# Binding the edge of a β-sheet on a bacterial aspartic protease

How does a small protein hold on to the edge of a β-sheet? An exposed strand offers backbone hydrogen bonds, but water can satisfy those too. A binder has to line up a strand of its own while fitting its side chains to the mixed aromatic and polar surface on either side.

That was the problem posed by our target, a retropepsin-like aspartic protease from Caballeronia sordidicola. All the structures and binding outcomes here were predicted by computer, and none was measured.

The target had this sequence: MPAPIGFLGSNILTRYDVELDFPARTIALYSVSNCVGRFVPWSGQFTAFSADLTRRNRFVLHISANGHPIRAVIDTGAETSIAAKASIAGTGADLTGMDKTVPMYNFGWDGEPIASYRHSVDLEVGAERFPSASIEVGDIVLPDFDMVLGMDYLRGRRVWLSYSTGWVFMQRMDAS

The starting design was a minibinder of 79 residues: MILVEIHKIDDNPEKMRKAFEKLKKKFPNFDIEFRELEKGGSLITVRIEPEELNEVFEFILEIDKEGLLKGASIDIEPL

Folding the sequences together gives this model.
Amino acid sequence: MPAPIGFLGSNILTRYDVELDFPARTIALYSVSNCVGRFVPWSGQFTAFSADLTRRNRFVLHISANGHPIRAVIDTGAETSIAAKASIAGTGADLTGMDKTVPMYNFGWDGEPIASYRHSVDLEVGAERFPSASIEVGDIVLPDFDMVLGMDYLRGRRVWLSYSTGWVFMQRMDAS
Amino acid sequence: MILVEIHKIDDNPEKMRKAFEKLKKKFPNFDIEFRELEKGGSLITVRIEPEELNEVFEFILEIDKEGLLKGASIDIEPL
């Protein structure tokens, strides 16, 4: 079954916002050109991010690792979140000896395995605080961002991606 | 009552201060405060009634057209 990617071609996305409700397993497109849909119709606690929208239509959030600003791209195609080793070292983390632990392997774009290791990082994503979060840290090059924020983070949330504004809205659905 | 917290991580508060002044000018009767954080970054808090949220967000999007809130996160919390 072909993916619906052609349905969401990049030249049309500027007229729509996309809601991804992972717990409900739904995707909805909203036209915002002539309605009051510039912000989400959500109630309760939620967070909005003034993200960077890249030329490849990816949203990059400004978050904190170990008290230092880092840039994390939202990637629904990534099963786990992973941070670049150089970026995490730049937050003041002591990564000596990390390569002496049990590795996790991912495949790079050239097909070669890329080792990653779990490391404790204090993450802040909006108002959410994750002290001593165990995240994968790998010797990977991410030229435009420091971290991939994957489905391990996203799957308990609904996410509103506003291609028209560059804003991202998130609401945790498992905290009621 | 809703608490709206606008947070930016970077150490240069000038853009956040500019955003704060625009918010105070637009909503002079709202409870709006600005703080620079000791470990870096800055915070704007706005305390409003739920029916005021849409108007505040519309203005936030308007002032961000010049990038004043680029990289900020905004937490909306019912009190």

In the starting model, the binder's fourth strand paired with the backbone of target residues F46, A48 and S50. The binder's second helix lay alongside, against a patch that included the target's F39, W167 and F169. A script chose the edits and applied each set to the best design so far, which we will call the baseline.

## 1. I74F

In the prediction, I74F appeared to compromise binding severely. Binder I74 sat in the middle of the pairing strand, with its backbone hydrogen-bonded to target A48 and its side chain against target W167. Phenylalanine kept those contacts and also pressed on A48, while the binder's F57 lost its own contact with that alanine. The ring probably crowded a space that strand and helix had been sharing. The starting design remained the baseline.

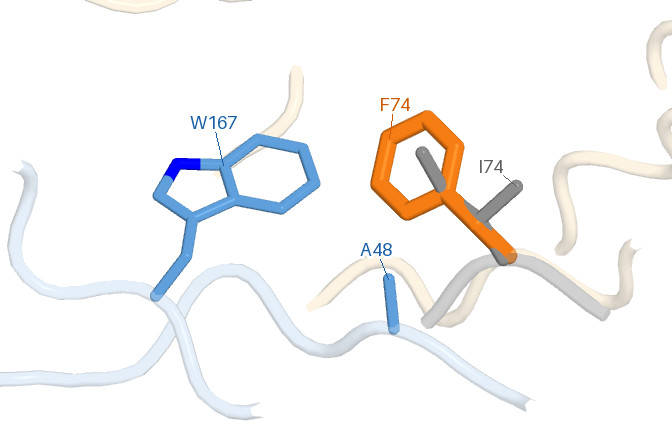
The binder edit I74F beside target A48 and W167, with the old side chain in gray, the new one in orange and target residues in blue. Only one of the repeated predictions is pictured each time, with dashes for its possible hydrogen bonds; the discussion ignores those that don't recur across predictions.

## 2. D64F

The predicted grip of the D64F variant loosened sharply. From the second helix, binder D64 had hydrogen-bonded to target S50 and W167 and rested against the tryptophan. A phenyl ring cannot replace a carboxylate as a hydrogen-bond acceptor, which may explain the loss. The variant could not be placed reliably on the target, however, so we cannot say what the ring did. The edit was dropped.

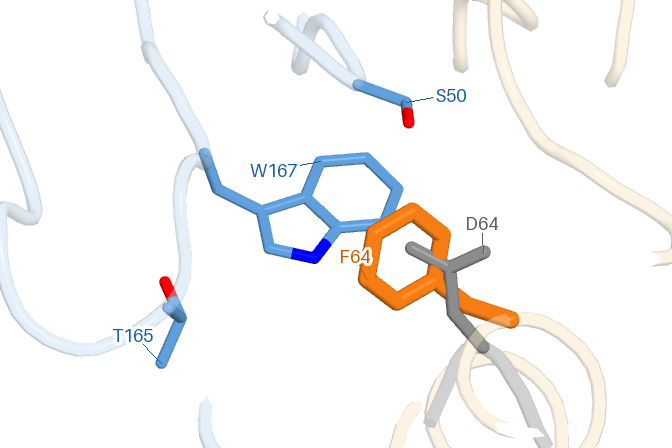
The binder edit D64F with target S50, T165 and W167.

## 3. I76L

When I76L was introduced into the baseline, computed binding declined steeply. Binder I76, toward the end of the pairing strand, had met target F46 through both backbone hydrogen bonding and packing. With leucine, no trustworthy arrangement of the complex emerged. These side chains have the same atoms, but isoleucine branches at the β-carbon, which favors an extended strand. Moving the branch outward may have disturbed the strand or its fit against F46, and leucine was not kept.

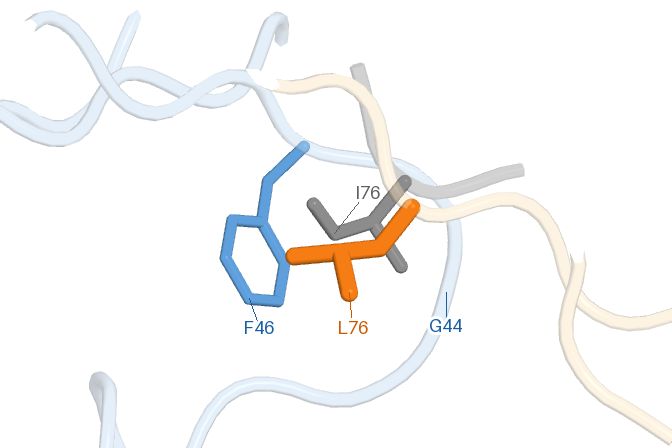
The binder edit I76L near target G44 and F46.

## 4. F57V

By the calculation, F57V appeared to weaken binding. Binder F57 had reached from the helix to target A48 and F169, whereas the shorter valine touched target R38 and F39 instead. Other contacts shifted too: the binder gained some at target G37 and F39, but its I60 left target W167 and its P78 left target Q45. The large ring seemed to help seat the helix on the aromatic patch, and it stayed in the baseline.

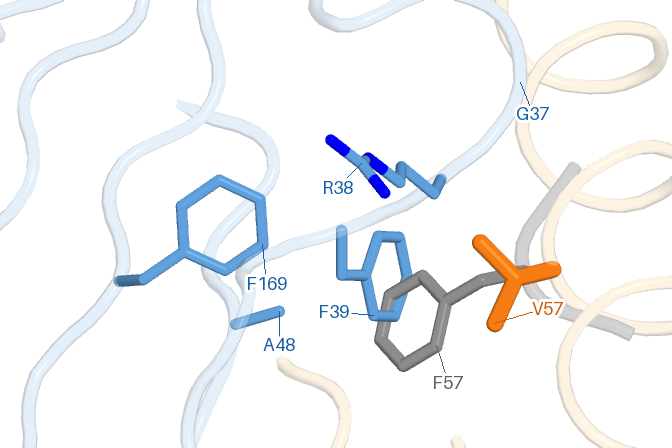
The binder edit F57V among target G37, R38, F39, A48 and F169.

## 5. I74T

The modelled grip of the I74T variant loosened. Threonine preserved the strand's backbone bond to target A48 but no longer lay against target W167. Since threonine is also β-branched, branching alone was evidently not enough here. The likely cost was a smaller, more polar side chain where the tryptophan had been meeting hydrocarbon. The baseline was unchanged.

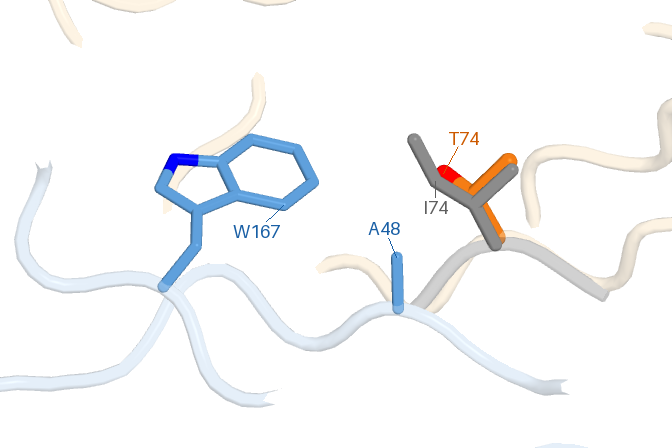
The binder edit I74T with target A48 and W167.

## 6. L69I/S73R/D75E

With L69I/S73R/D75E in the baseline, predicted binding fell a long way. Binder L69, in the loop before the pairing strand, had hydrogen-bonded through its backbone to target S50. On the strand, binder S73 had touched target F49, and binder D75 had hydrogen-bonded to target Q45 and T47.

The variant's position on the target was too uncertain to read new contacts from it. Longer side chains may have fitted poorly along the strand, or the loop may have changed shape, but no single edit could be blamed. All three were discarded.

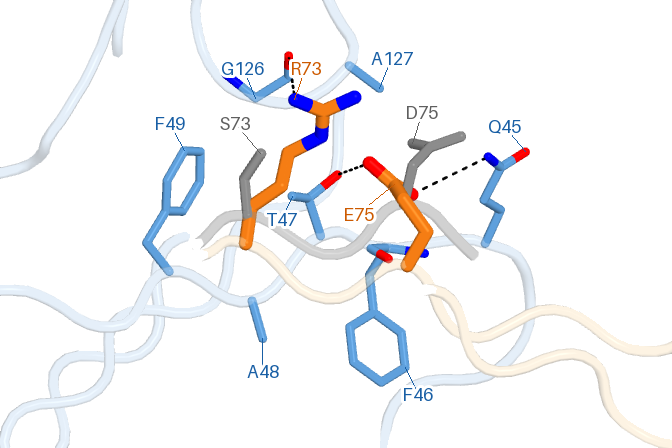
The binder edits S73R and D75E with target Q45 through F49, G126 and A127.

## 7. D75F

According to the model, D75F appeared to impair binding. Like the aspartate, the phenylalanine lay against target Q45 and A127, but it gave up the hydrogen bonds to target Q45 and T47. Binder L61 picked up a contact with target G37. In this setting, packing apparently did not make up for losing the aspartate's polar interactions, and the edit was left behind.

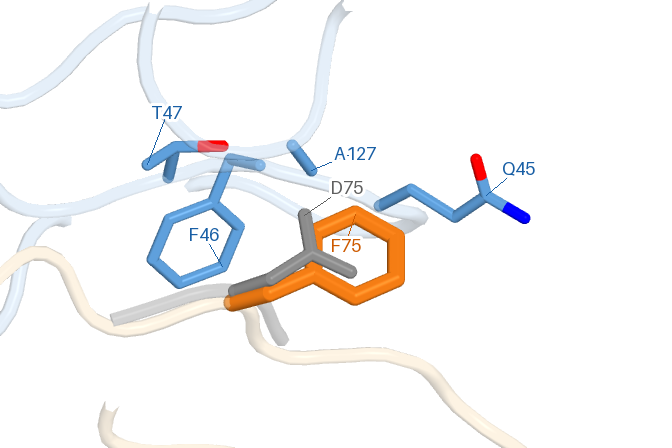
The binder edit D75F beside target Q45, F46, T47 and A127.

## 8. I76V

The computed grip of the I76V variant tightened. Valine kept both the backbone pairing and the packing with target F46, and elsewhere binder L53 came into contact with target F39. Notice that valine, unlike leucine, retains the β-branch. Being one carbon smaller, it may have preserved the strand while letting the neighboring helix settle against the target. This design became the baseline.

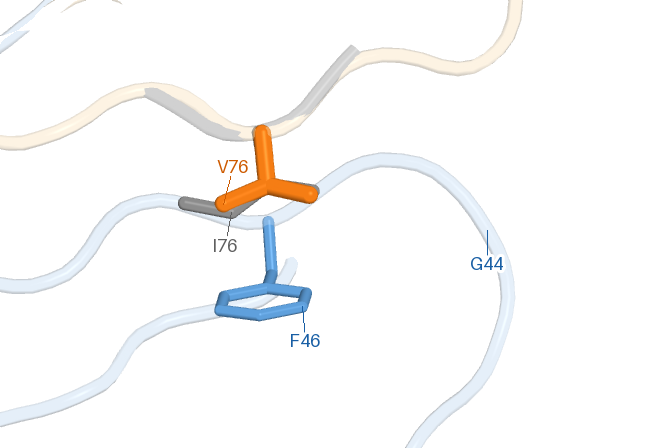
The binder edit I76V near target G44 and F46.

## 9. I74V

When I74V was added to that baseline, predicted binding improved. Valine bonded to the backbone of target A48 and lay against target W167 just as isoleucine had, so the contacts alone did not explain the gain. Still, we can compare the variants. Phenylalanine was much bulkier, and threonine had nearly valine's shape but carried a hydroxyl. A compact, fully nonpolar side chain seemed to suit the position, and I74V was carried forward with I76V.

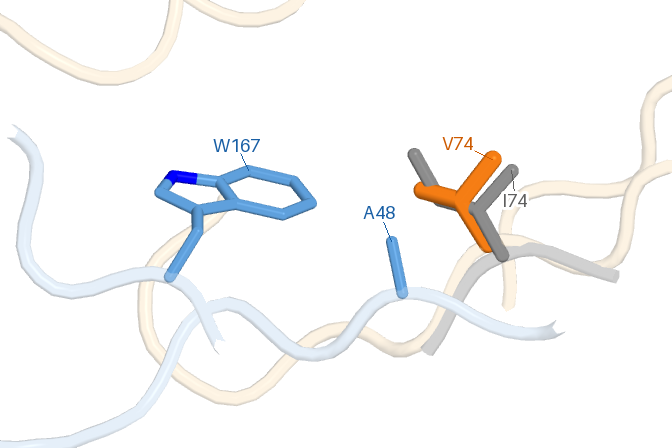
The binder edit I74V with target A48 and W167.

## 10. E77K

In the calculation, E77K appeared to be neutral for binding. Near the end of the binder's strand, lysine rested on target Q45 as glutamate had, although binder P78 lost touch with target G44. That a charge reversal mattered so little suggested that this contact did not depend on the sign of the charge. The baseline kept its glutamate.

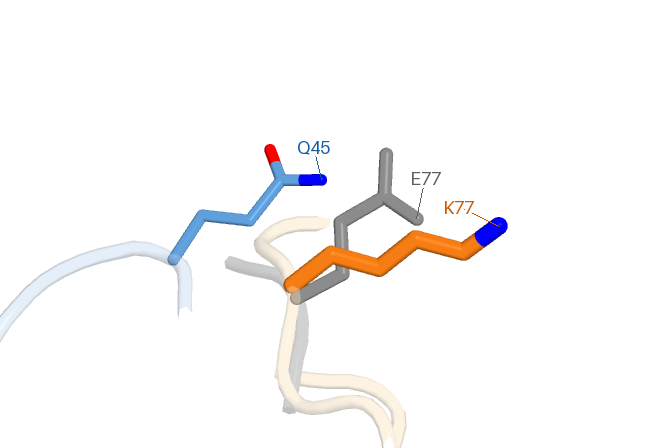
The binder edit E77K next to target Q45.

## 11. D10E/N12D/D75N

The predicted grip of the D10E/N12D/D75N variant tightened. In a binder loop, D10 had made no lasting contact with the target. Glutamate, one methylene longer, hydrogen-bonded to target H62 and lay against target P69. Binder position 12 had no persistent partner on the target before or after. On the strand, binder N75 kept the hydrogen bond to target Q45 and the contact with target A127, but lost the bond to target T47. Binder E58 also met target G37.

The glutamate's extra reach is a tempting explanation, but the edits arrived together and their contributions could not be separated. All three entered the baseline.

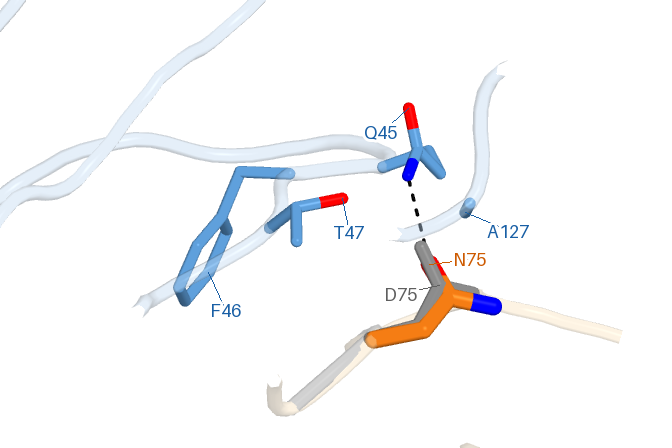
The binder edit D75N with target Q45, F46, T47 and A127.

## 12. K70F

When K70F was introduced, modelled binding declined. From the loop before the pairing strand, binder K70 had hydrogen-bonded to the backbone of target A51. Phenylalanine lost that bond and settled against target D52 and H62, while the bond from binder E10 to H62 disappeared. The ring thus seemed to cost both its own position's polar contact and a neighbor's, perhaps by competing for the histidine. Lysine was retained.

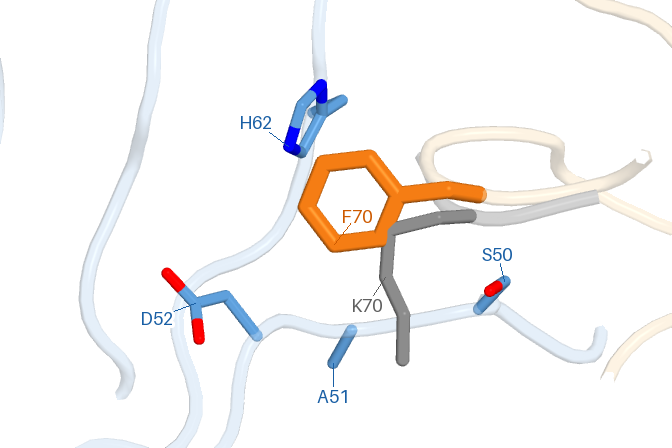
The binder edit K70F beside target S50, A51, D52 and H62.

## 13. V76I

By the prediction, V76I appeared to make little difference to binding. The restored isoleucine made the same backbone bond and packing contact with target F46 as valine. You might have expected a loss, since the opposite edit had helped earlier, and the contacts did not resolve that puzzle. Perhaps valine's advantage depended on surroundings that had since changed, such as binder position 74. Valine stayed in the baseline.

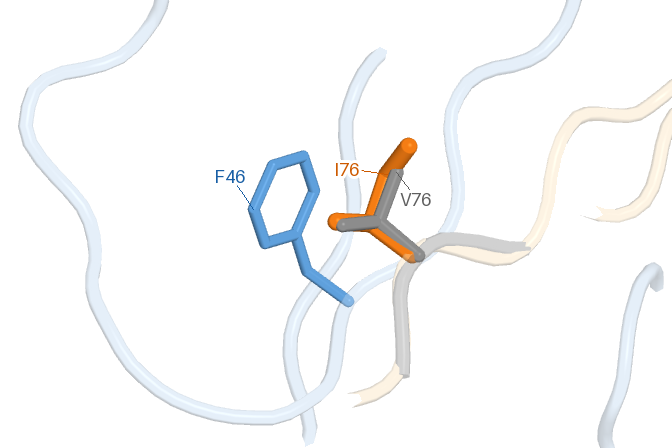
The binder edit V76I next to target F46.

## 14. N75F

The computed grip of the N75F variant neither tightened nor loosened. Phenylalanine exchanged the hydrogen bond to target Q45 for packing against it, and still touched target A127. The helix contacts also rearranged: binder N54 gained hydrogen bonds to the backbone of target G37 and F39, and binder L53 moved from target F39 to V40. Meanwhile, binder E58 left target G37 and binder E77 left target Q45.

These gains and losses may have cancelled. The earlier phenylalanine at this position had replaced aspartate in a different baseline, with a bond to target T47 still to lose. This edit was not adopted either.

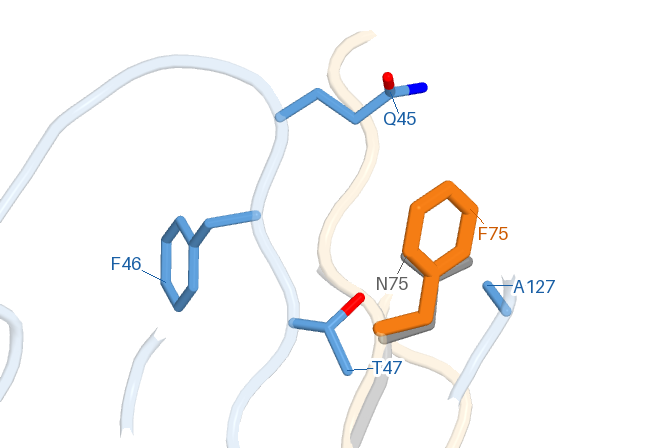
The binder edit N75F with target Q45, F46, T47 and A127.

## 15. N54D

When N54D was introduced into the baseline, predicted binding held steady. On the binder's helix, aspartate lay against target F39 as asparagine had, and binder E58 lost its contact with target G37. Aspartate and asparagine are close in size and shape, which probably mattered more here than charge. The baseline stood.

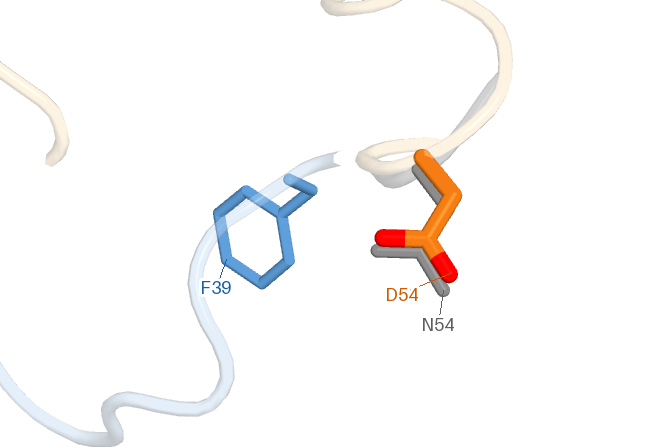
The binder edit N54D next to target F39.

## The resulting design and what the target wanted

The best design overall was design 11, which carried D10E/N12D/I74V/D75N/I76V and was predicted to bind far better than the start.

Its sequence was: MILVEIHKIEDDPEKMRKAFEKLKKKFPNFDIEFRELEKGGSLITVRIEPEELNEVFEFILEIDKEGLLKGASVNVEPL

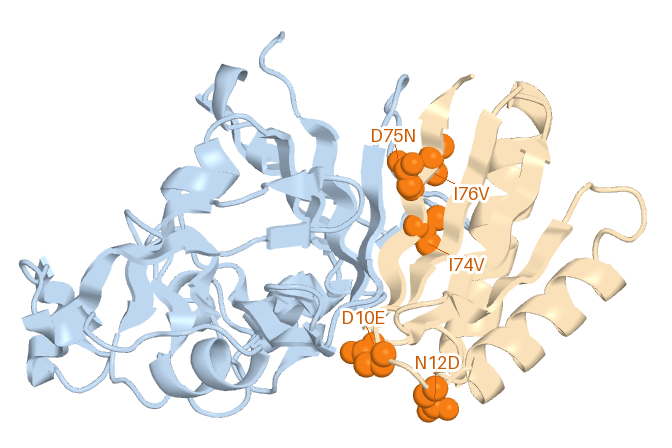
The whole final complex, with the target in pale blue, the binder in pale orange and the side chains that differ from the start as orange spheres.

So what did this target want? The predictions favored a binder strand whose G71, A72, V74 and V76 paired with the backbone of target S50, A48 and F46. At binder position 74 they favored a compact, nonpolar side chain against target W167, with valine the best of those tried. At binder position 76 they favored β-branching, with valine ahead of isoleucine in one setting and level with it in another.

Around that strand, the favored binder kept the large ring of F57 on the target's aromatic patch, D64 hydrogen-bonded to target S50 and W167, and K70 bonded to the backbone of target A51. Its E10 reached target H62, although that edit was never tested alone. Binder positions 54 and 77 tolerated the charge changes tried, while the need for a polar side chain at 75 depended on context.

In the binder, the predictions argued against bulk or polarity at 74, leucine at 76, shrinking 57 to valine, the combination L69I/S73R/D75E, and trading the hydrogen bonds at 64 or 70 for an aromatic ring.